Interviewer: Which surface of the target, a DUF45 domain-containing protein from Actinomycetota, does this nanobody cover?

Target: MSDPTEVALTYEVEQKFAEAMPTRTLLMSEASTWLRDICEQEDLDVPHLDSHALPRRTEAVAIAETWCILINGVAPTQHTILHELAHLSCANKGHGKEFRTQLVSYIRRYVSLEHAAHLHSLFTSAQLSVEPFSATR

Starting nanobody: QVQLVESGGGLVQAGGSLRLSCAASGFTDDISGMAWFRRAPGKEREFVAAIIFSDGTTFYTDSVKGRFTISRDHAKNTVSLQMNSLRPEDTAVYYCATKGRGRRHLYWGQGTRVTVSA

Co-folded model of the target and the binder:
Amino acid sequence: MSDPTEVALTYEVEQKFAEAMPTRTLLMSEASTWLRDICEQEDLDVPHLDSHALPRRTEAVAIAETWCILINGVAPTQHTILHELAHLSCANKGHGKEFRTQLVSYIRRYVSLEHAAHLHSLFTSAQLSVEPFSATR
Amino acid sequence: QVQLVESGGGLVQAGGSLRLSCAASGFTDDISGMAWFRRAPGKEREFVAAIIFSDGTTFYTDSVKGRFTISRDHAKNTVSLQMNSLRPEDTAVYYCATKGRGRRHLYWGQGTRVTVSA
């Protein structure tokens, strides 16, 4: 659904976000507990979270077909987990408006208002569509 | 309603092999992939393997990579898990699972027990 340029820009923005305002790195056990708590609040089935060897430069993958999040390595960041959960919770695959809006909303609710405002600002500055920040509550 | 039925579990000695099967039935939409999970006594359910039907891409948890092979069978919505070089730590109830289109949760089978003796 997203074109390759839009996908690349979304990842570039998220890289800038991660560098400017890092989120916590979690042990896999912490990540599992945290993800379960989030899913209870969001009324989602808890995705299976596990480590898996992935191609270089791939930090994680969401597999909607089997409701899984596979992490490259053993210590994902909160940002990485929420990125993959946003993929699973969106109706359409890709890195479009729905995904970016969902990701900002998850960052707002489960990380901080300040992190979410920054990410939202980066998306809008890159001219990537996203719902107004007030709609991400 | 999608129904998932596992078969092929049993008792096997370490170093042995088993082949599990999972058949999905009772659905109106195509399913897009299937996975195997397992639950050892006293532990949380863990991912074992998955296959995406559209392109055949497979994923395996590290502890089974090279020993287990997930494959799609000729029968519609049926997958197998070939488990070779079995170890006692592979002892678990094995479940298959799938997600329906647009559904926010997995459908689960009732499981098949695999016991690997030393």
């Amino acid at each position: 659904m997203s074109d390759p340029t839009e996908v690349a820009l979304t990842y570039e923005v998220e890289q800038k976000f991660a560098e400017a305002m890092p989120t916590r790195t979690l042990l896999m056990s912490e990540a599992s507990t945290w993800l379960r708590d989030i899913c209870e609040q969001e009324d989602l089935d808890v995705p299976h979270l596990d480590s898996h060897a992935l191609p270089r430069r791939t930090e994680a993958v969401a597999i909607a077909e089997t409701w899984c999040i596979l992490i490259n390595g053993v210590a994902p960041t909160q940002h990485t987990i929420l990125h993959e959960l946003a993929h699973l919770s969106c109706a359409n695959k890709g890195h479009g408006k729905e995904f970016r809006t969902q990701l900002v909303s998850y960052i707002r609710r489960y990380v901080s208002l300040e992190h979410a405002a920054h990410l939202h600002s980066l998306f809008t500055s890159a001219q990537l569509s996203v719902e107004p920040f007030s709609a991400t509550r | 309603q999608v129904q998932l039925v596992e078969s092929g579990g049993g008792l096997v000695q370490a170093g042995g092999s088993l082949r599990l099967s999972c058949a999905a039935s009772g659905f109106t939409d195509d399913i897009s992939g299937m996975a195997w999970f397992r639950r050892a006594p006293g532990k949380e359910r863990e991912f074992v393997a998955a296959i995406i039907f559209s392109d055949g891409t497979t994923f395996y948890t590290d502890s089974v990579k090279g020993r287990f092979t997930i494959s799609r069978d000729h029968a519609k919505n049926t997958v197998s898990l070939q488990m070779n070089s079995l170890r006692p730590e592979d002892t678990a109830v094995y479940y298959c699972a799938t997600k329906g289109r647009g559904r926010r949760h997995l459908y689960w089978g009732q499981g098949t027990r695999v016991t690997v003796s030393a």

Designer: It covers strands bearing target H48, I63, W67 and L70, and loops bearing L44, D45, E65 and T66. Numbering is sequential along each chain, without an antibody scheme. Every structure and outcome here is computed, and none has been checked experimentally.

Interviewer: Binder K99, in CDR3, rests against target W67. Would K99->P improve the starting design?

Designer: Yes, it is a predicted improvement, and it stays. Proline meets target E65, and binder L106 gains packing against target D45. Proline's rigidity may steady the loop.

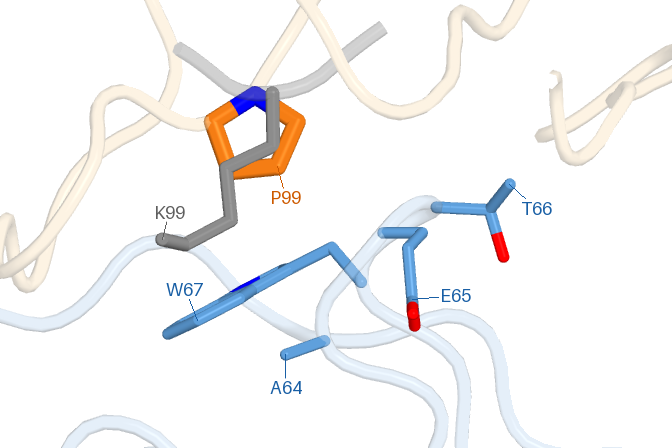
K99->P near target E65 and W67, with the old side chain gray, the new one orange and target residues blue. The close-ups each come from a single predicted structure, whose polar contacts are dashed; the discussion ignores those that don't recur across predictions.

Interviewer: Binder R104 leans on target L44. What does R104->D do to the interaction?

Designer: It loosens it greatly in the prediction, leaving no reliable placement. Acidic target E42 and D45 may repel aspartate.

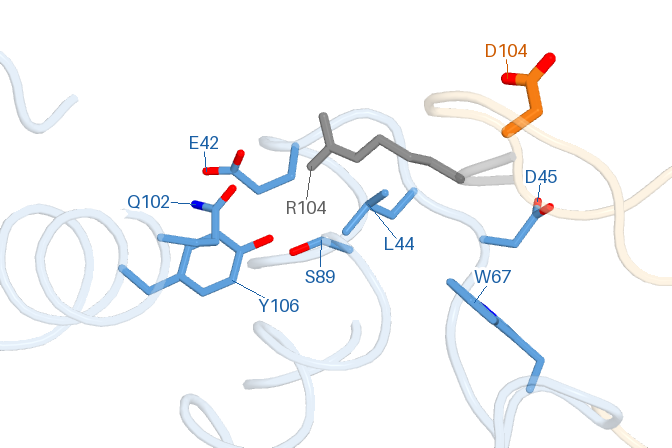
R104->D near target E42, L44 and D45.

Interviewer: Binder L106 touches target W67 and D45, with a backbone hydrogen bond to the latter. Would L106->I be preferred?

Designer: No, the best design so far is predicted to bind far better. The variant's position is uncertain, but branching nearer the backbone may disturb that bond.

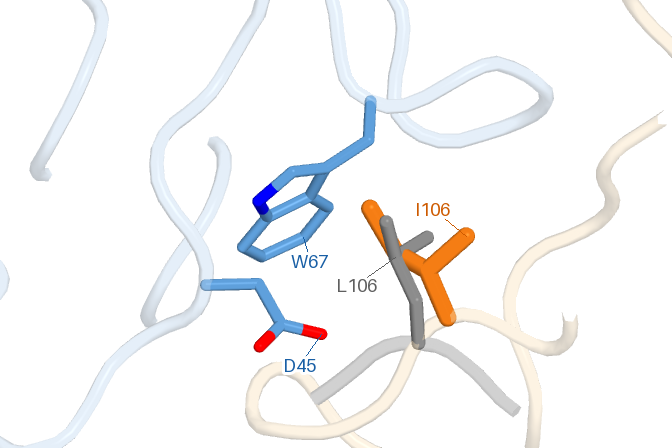
L106I's site, showing L106->I beside target D45 and W67.

Interviewer: Binder S32 and I52 both touch target E65, and I52 also meets target I63. Would S32->Y with I52->N help?

Designer: No, it is a large predicted setback, with no dependable binding arrangement. Either tyrosine's bulk or asparagine's polarity could be responsible.

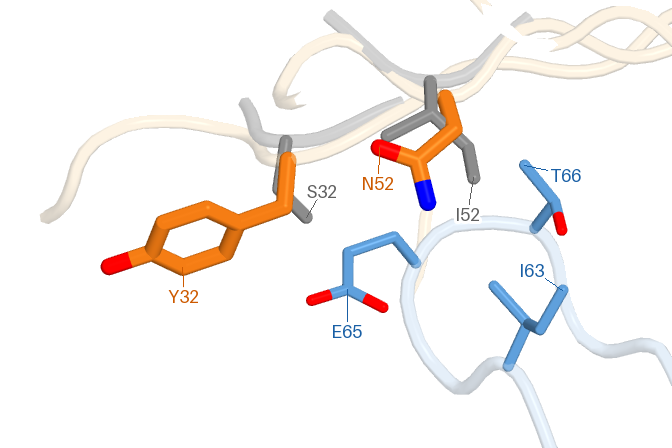
S32->Y and I52->N near target I63 and E65.

Interviewer: Binder G33 grazes target E65, while binder F59 lies against target H52, I63 and L70. What do G33->S and F59->M do together?

Designer: They sharply loosen the modelled interaction, leaving its geometry unclear. Losing the aromatic ring may matter, but neither change is isolated.

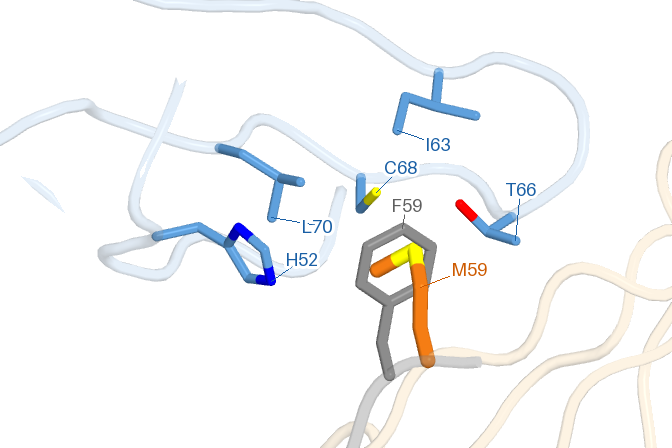
F59->M near target H52, I63 and L70.

Interviewer: Binder P99 contacts target E65, and binder R104 target L44. Would P99->L with R104->Y be preferred?

Designer: No, predicted binding is far better without them. The variant finds no convincing fit, perhaps through lost rigidity, lost charge or both.

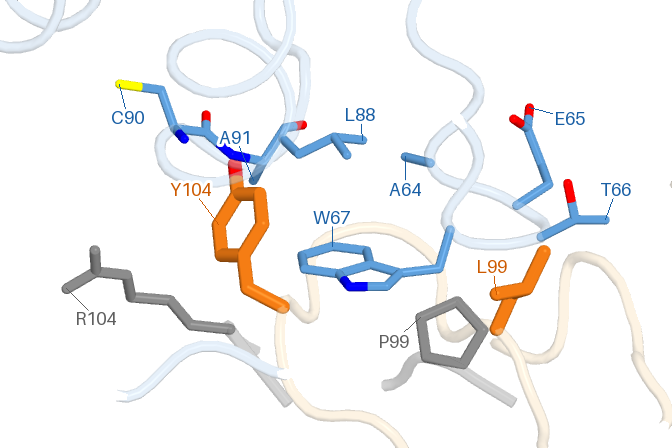
P99->L and R104->Y, overlaid on the earlier design's pose, near target E65 and W67.

Interviewer: Would R104->I alone improve on that arginine beside target L44?

Designer: No, it is a predicted setback. Isoleucine meets target S89 instead, suggesting that a short hydrophobic side chain cannot replace arginine's reach and charge.

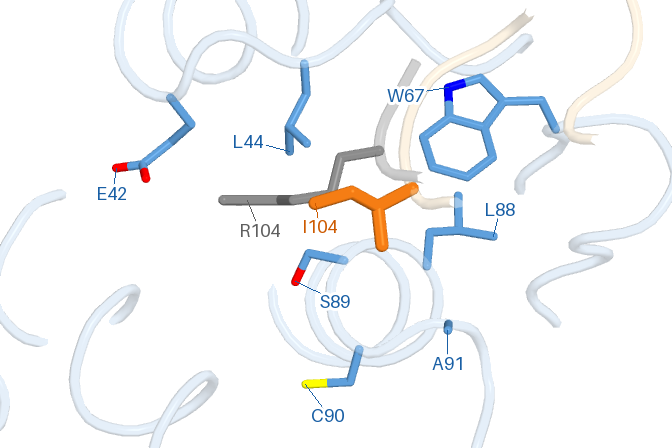
R104->I near target L44 and S89.

Interviewer: Binder M34 brushes target E65 and T66, and binder I52 contacts target I63 and E65. What do M34->I and I52->V do?

Designer: They tighten the predicted interaction, and both carry forward. Valine keeps E65 but loses I63, and binder H105 loses contact with target L44. These contacts don't explain the gain.

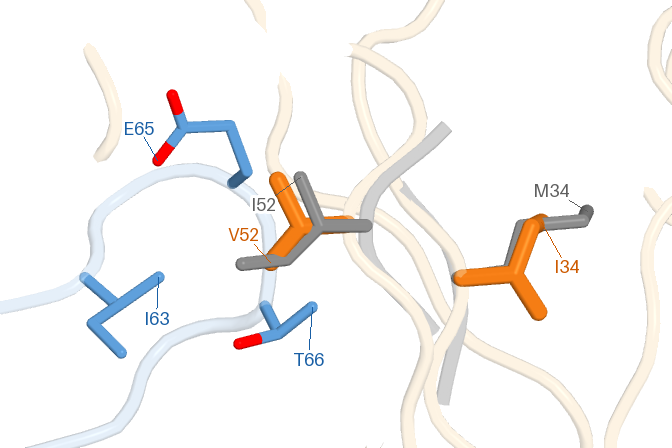
M34->I and I52->V near target I63, E65 and T66.

Interviewer: Binder T57 has no consistent partner. Binder R104 now touches target L44 and hydrogen-bonds to the backbones of target E42 and D45. Would T57->Q with R104->A be preferred?

Designer: No, the best design so far is expected to bind better. Glutamine skims target H52, alanine meets target S89, and binder F47 and W108 reach target C68 and D45, respectively. Losing arginine's bonds may outweigh all that, though T57->Q could contribute.

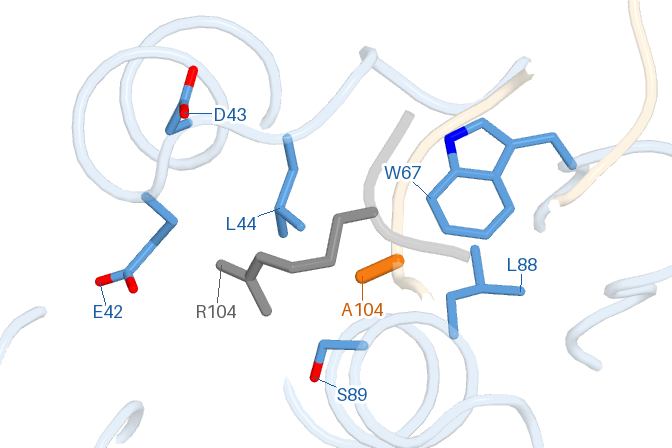
R104->A near target E42, L44 and S89.

Interviewer: Would R104->S, at that same contact with target E42, L44 and D45, be an improvement?

Designer: No, it is a large computed setback. Serine only grazes target L44, D45 and W67. Binder F47 gains target C68, but binder R103 loses target W67. Serine is polar, but probably too short.

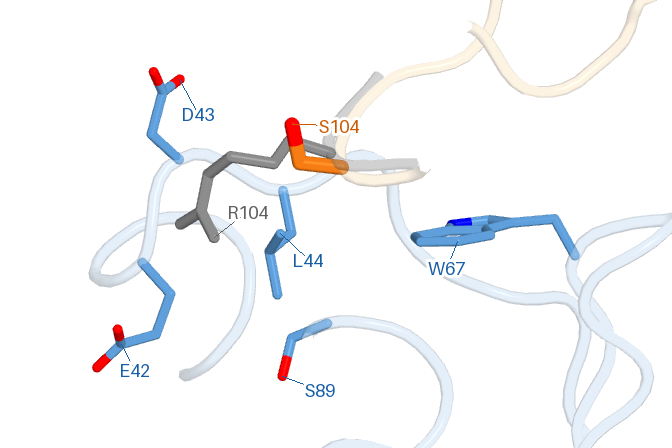
R104->S near target E42, L44 and W67.

Interviewer: Binder I34 lightly contacts target E65 and T66. What does I34->S do?

Designer: Nothing notable; the predicted interaction holds, and isoleucine stays. Serine keeps those faint contacts, while target D45 gains binder W108 and loses its backbone bond with binder R104. This side chain seems to contribute little directly.

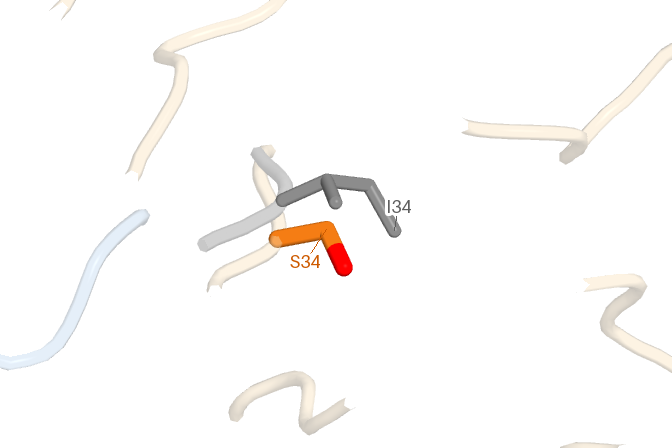
I34->S, with no target residue close enough to draw.

Interviewer: Binder F59 sits against target H52, I63 and L70. Would F59->Y be preferred?

Designer: No, predicted binding is better with phenylalanine. Tyrosine keeps I63 and L70 but loses H52, so its hydroxyl may fit this largely hydrophobic patch poorly.

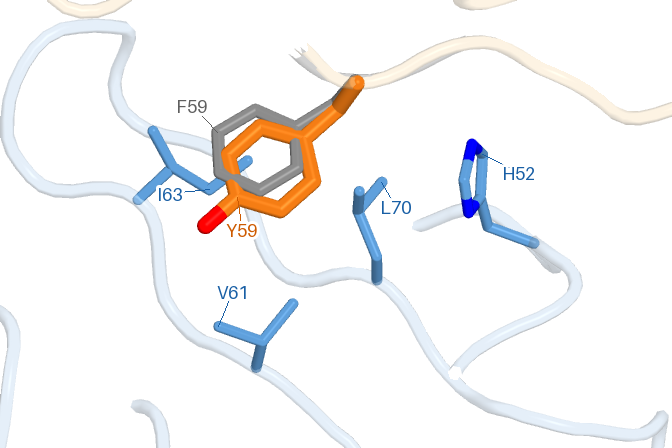
F59->Y near target H52, I63 and L70, with the old binder overlaid on the new pose.

Interviewer: Binder A35 scarcely reaches target T66. Would A35->I improve the design?

Designer: Yes, it is a predicted improvement, and it is kept. Isoleucine settles against T66, probably filling a gap. Binder H105 gains contact with target L44 and a hydrogen bond to target D45, while binder R103 leaves target A64 and bonds to the backbone of target A91.

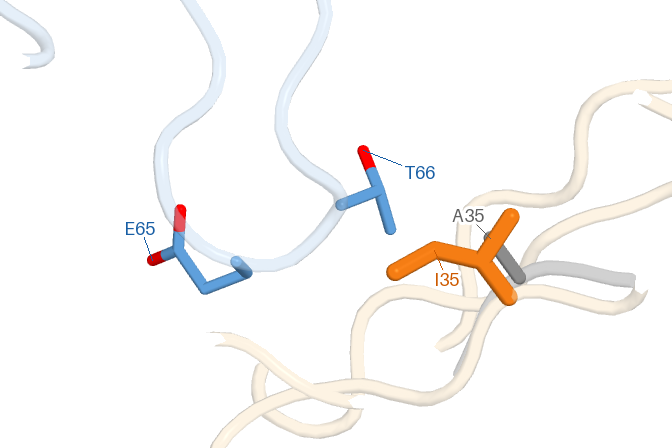
A35->I near target E65 and T66.

Interviewer: Binder R103 lies on target W67 and hydrogen-bonds to the backbones of target H87, L88, C90 and A91. What does R103->G do?

Designer: The modelled interaction holds about level, so arginine remains. Glycine merely brushes W67 and L88, and binder H105 loses its bond to target D45. The contacts don't explain why this costs so little.

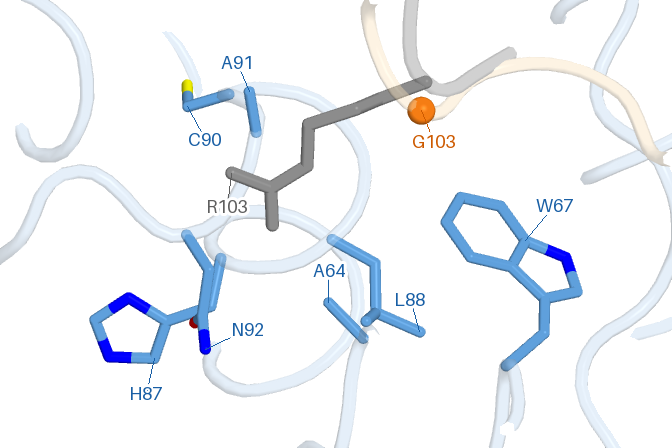
R103->G near target W67, H87, L88, C90 and A91.

Interviewer: Binder S32 touches target E65. Would S32->D be preferred?

Designer: No; neither is predicted to bind better, and serine stays. Aspartate still meets E65 despite their like charges. Binder R103 loses target W67 and its bonds to target H87 and C90, again suggesting those are dispensable.

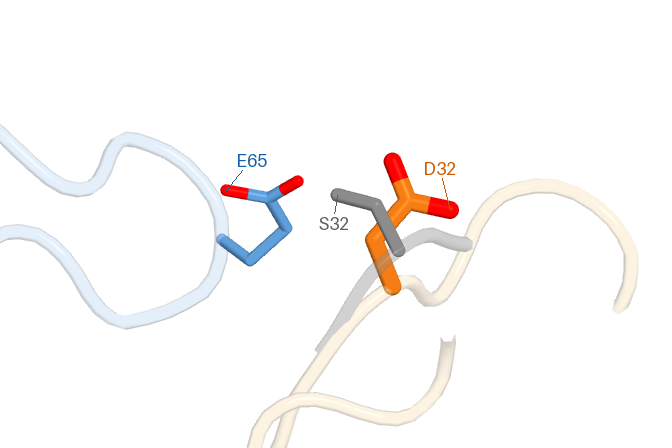
S32->D beside target E65.

Interviewer: Binder V52 contacts target E65. Would reverting it, V52->I, help?

Designer: No, it is a predicted setback. Isoleucine keeps E65 and regains target I63, but binder R103 loses bonds to target H87, C90 and A91. Since those seem dispensable, the cause is unclear. The result does suggest that valine contributes to the earlier paired gain.

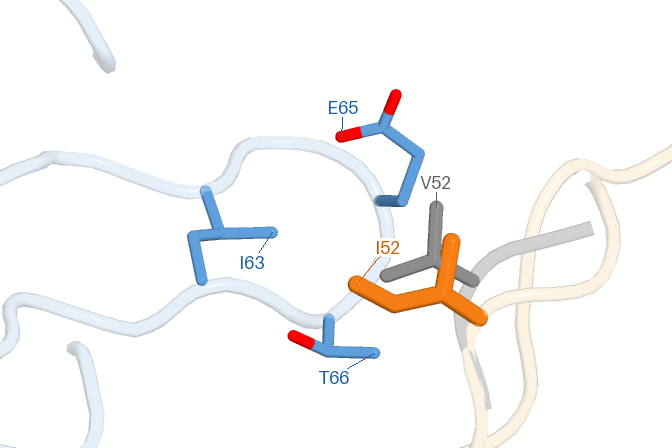
V52->I near target I63, E65 and T66.

Interviewer: Which design is best overall?

Designer: The one carrying M34->I, A35->I, I52->V and K99->P. It is predicted to bind far better than the start, with moderate confidence in its interface.

Final nanobody: QVQLVESGGGLVQAGGSLRLSCAASGFTDDISGIIWFRRAPGKEREFVAAIVFSDGTTFYTDSVKGRFTISRDHAKNTVSLQMNSLRPEDTAVYYCATPGRGRRHLYWGQGTRVTVSA

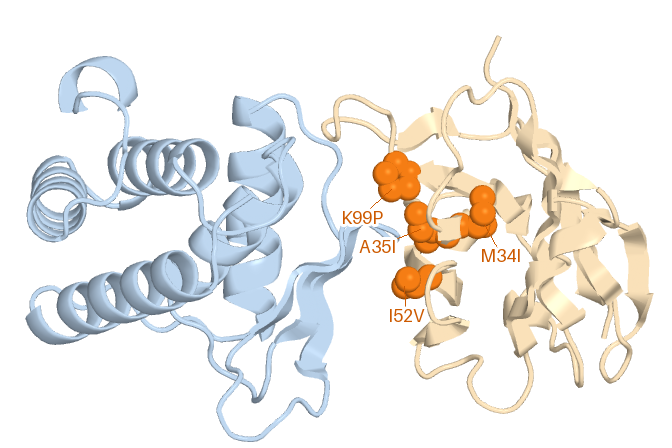
The final complex, with the target pale blue, the binder pale orange and side chains differing from the start as orange spheres.

Interviewer: What does this target want from a binder?

Designer: In the binder's CDR3, the predictions favor proline at 99 beside target E65, a long, positive arginine at 104 by target E42, L44 and D45, and leucine at 106 against target D45 and W67. Binder H105 also bonds to target D43 and D45, though no variant probes it. Elsewhere they favor closely sized hydrophobic side chains: isoleucine at 35 on target T66, valine at 52 by target E65, and phenylalanine at 59 over target I63 and L70.

Binder positions 34 and 103 look tolerant, and 32 accepts aspartate. The predictions argue against replacing binder R104, putting isoleucine at 52 or 106, or adding a hydroxyl to F59.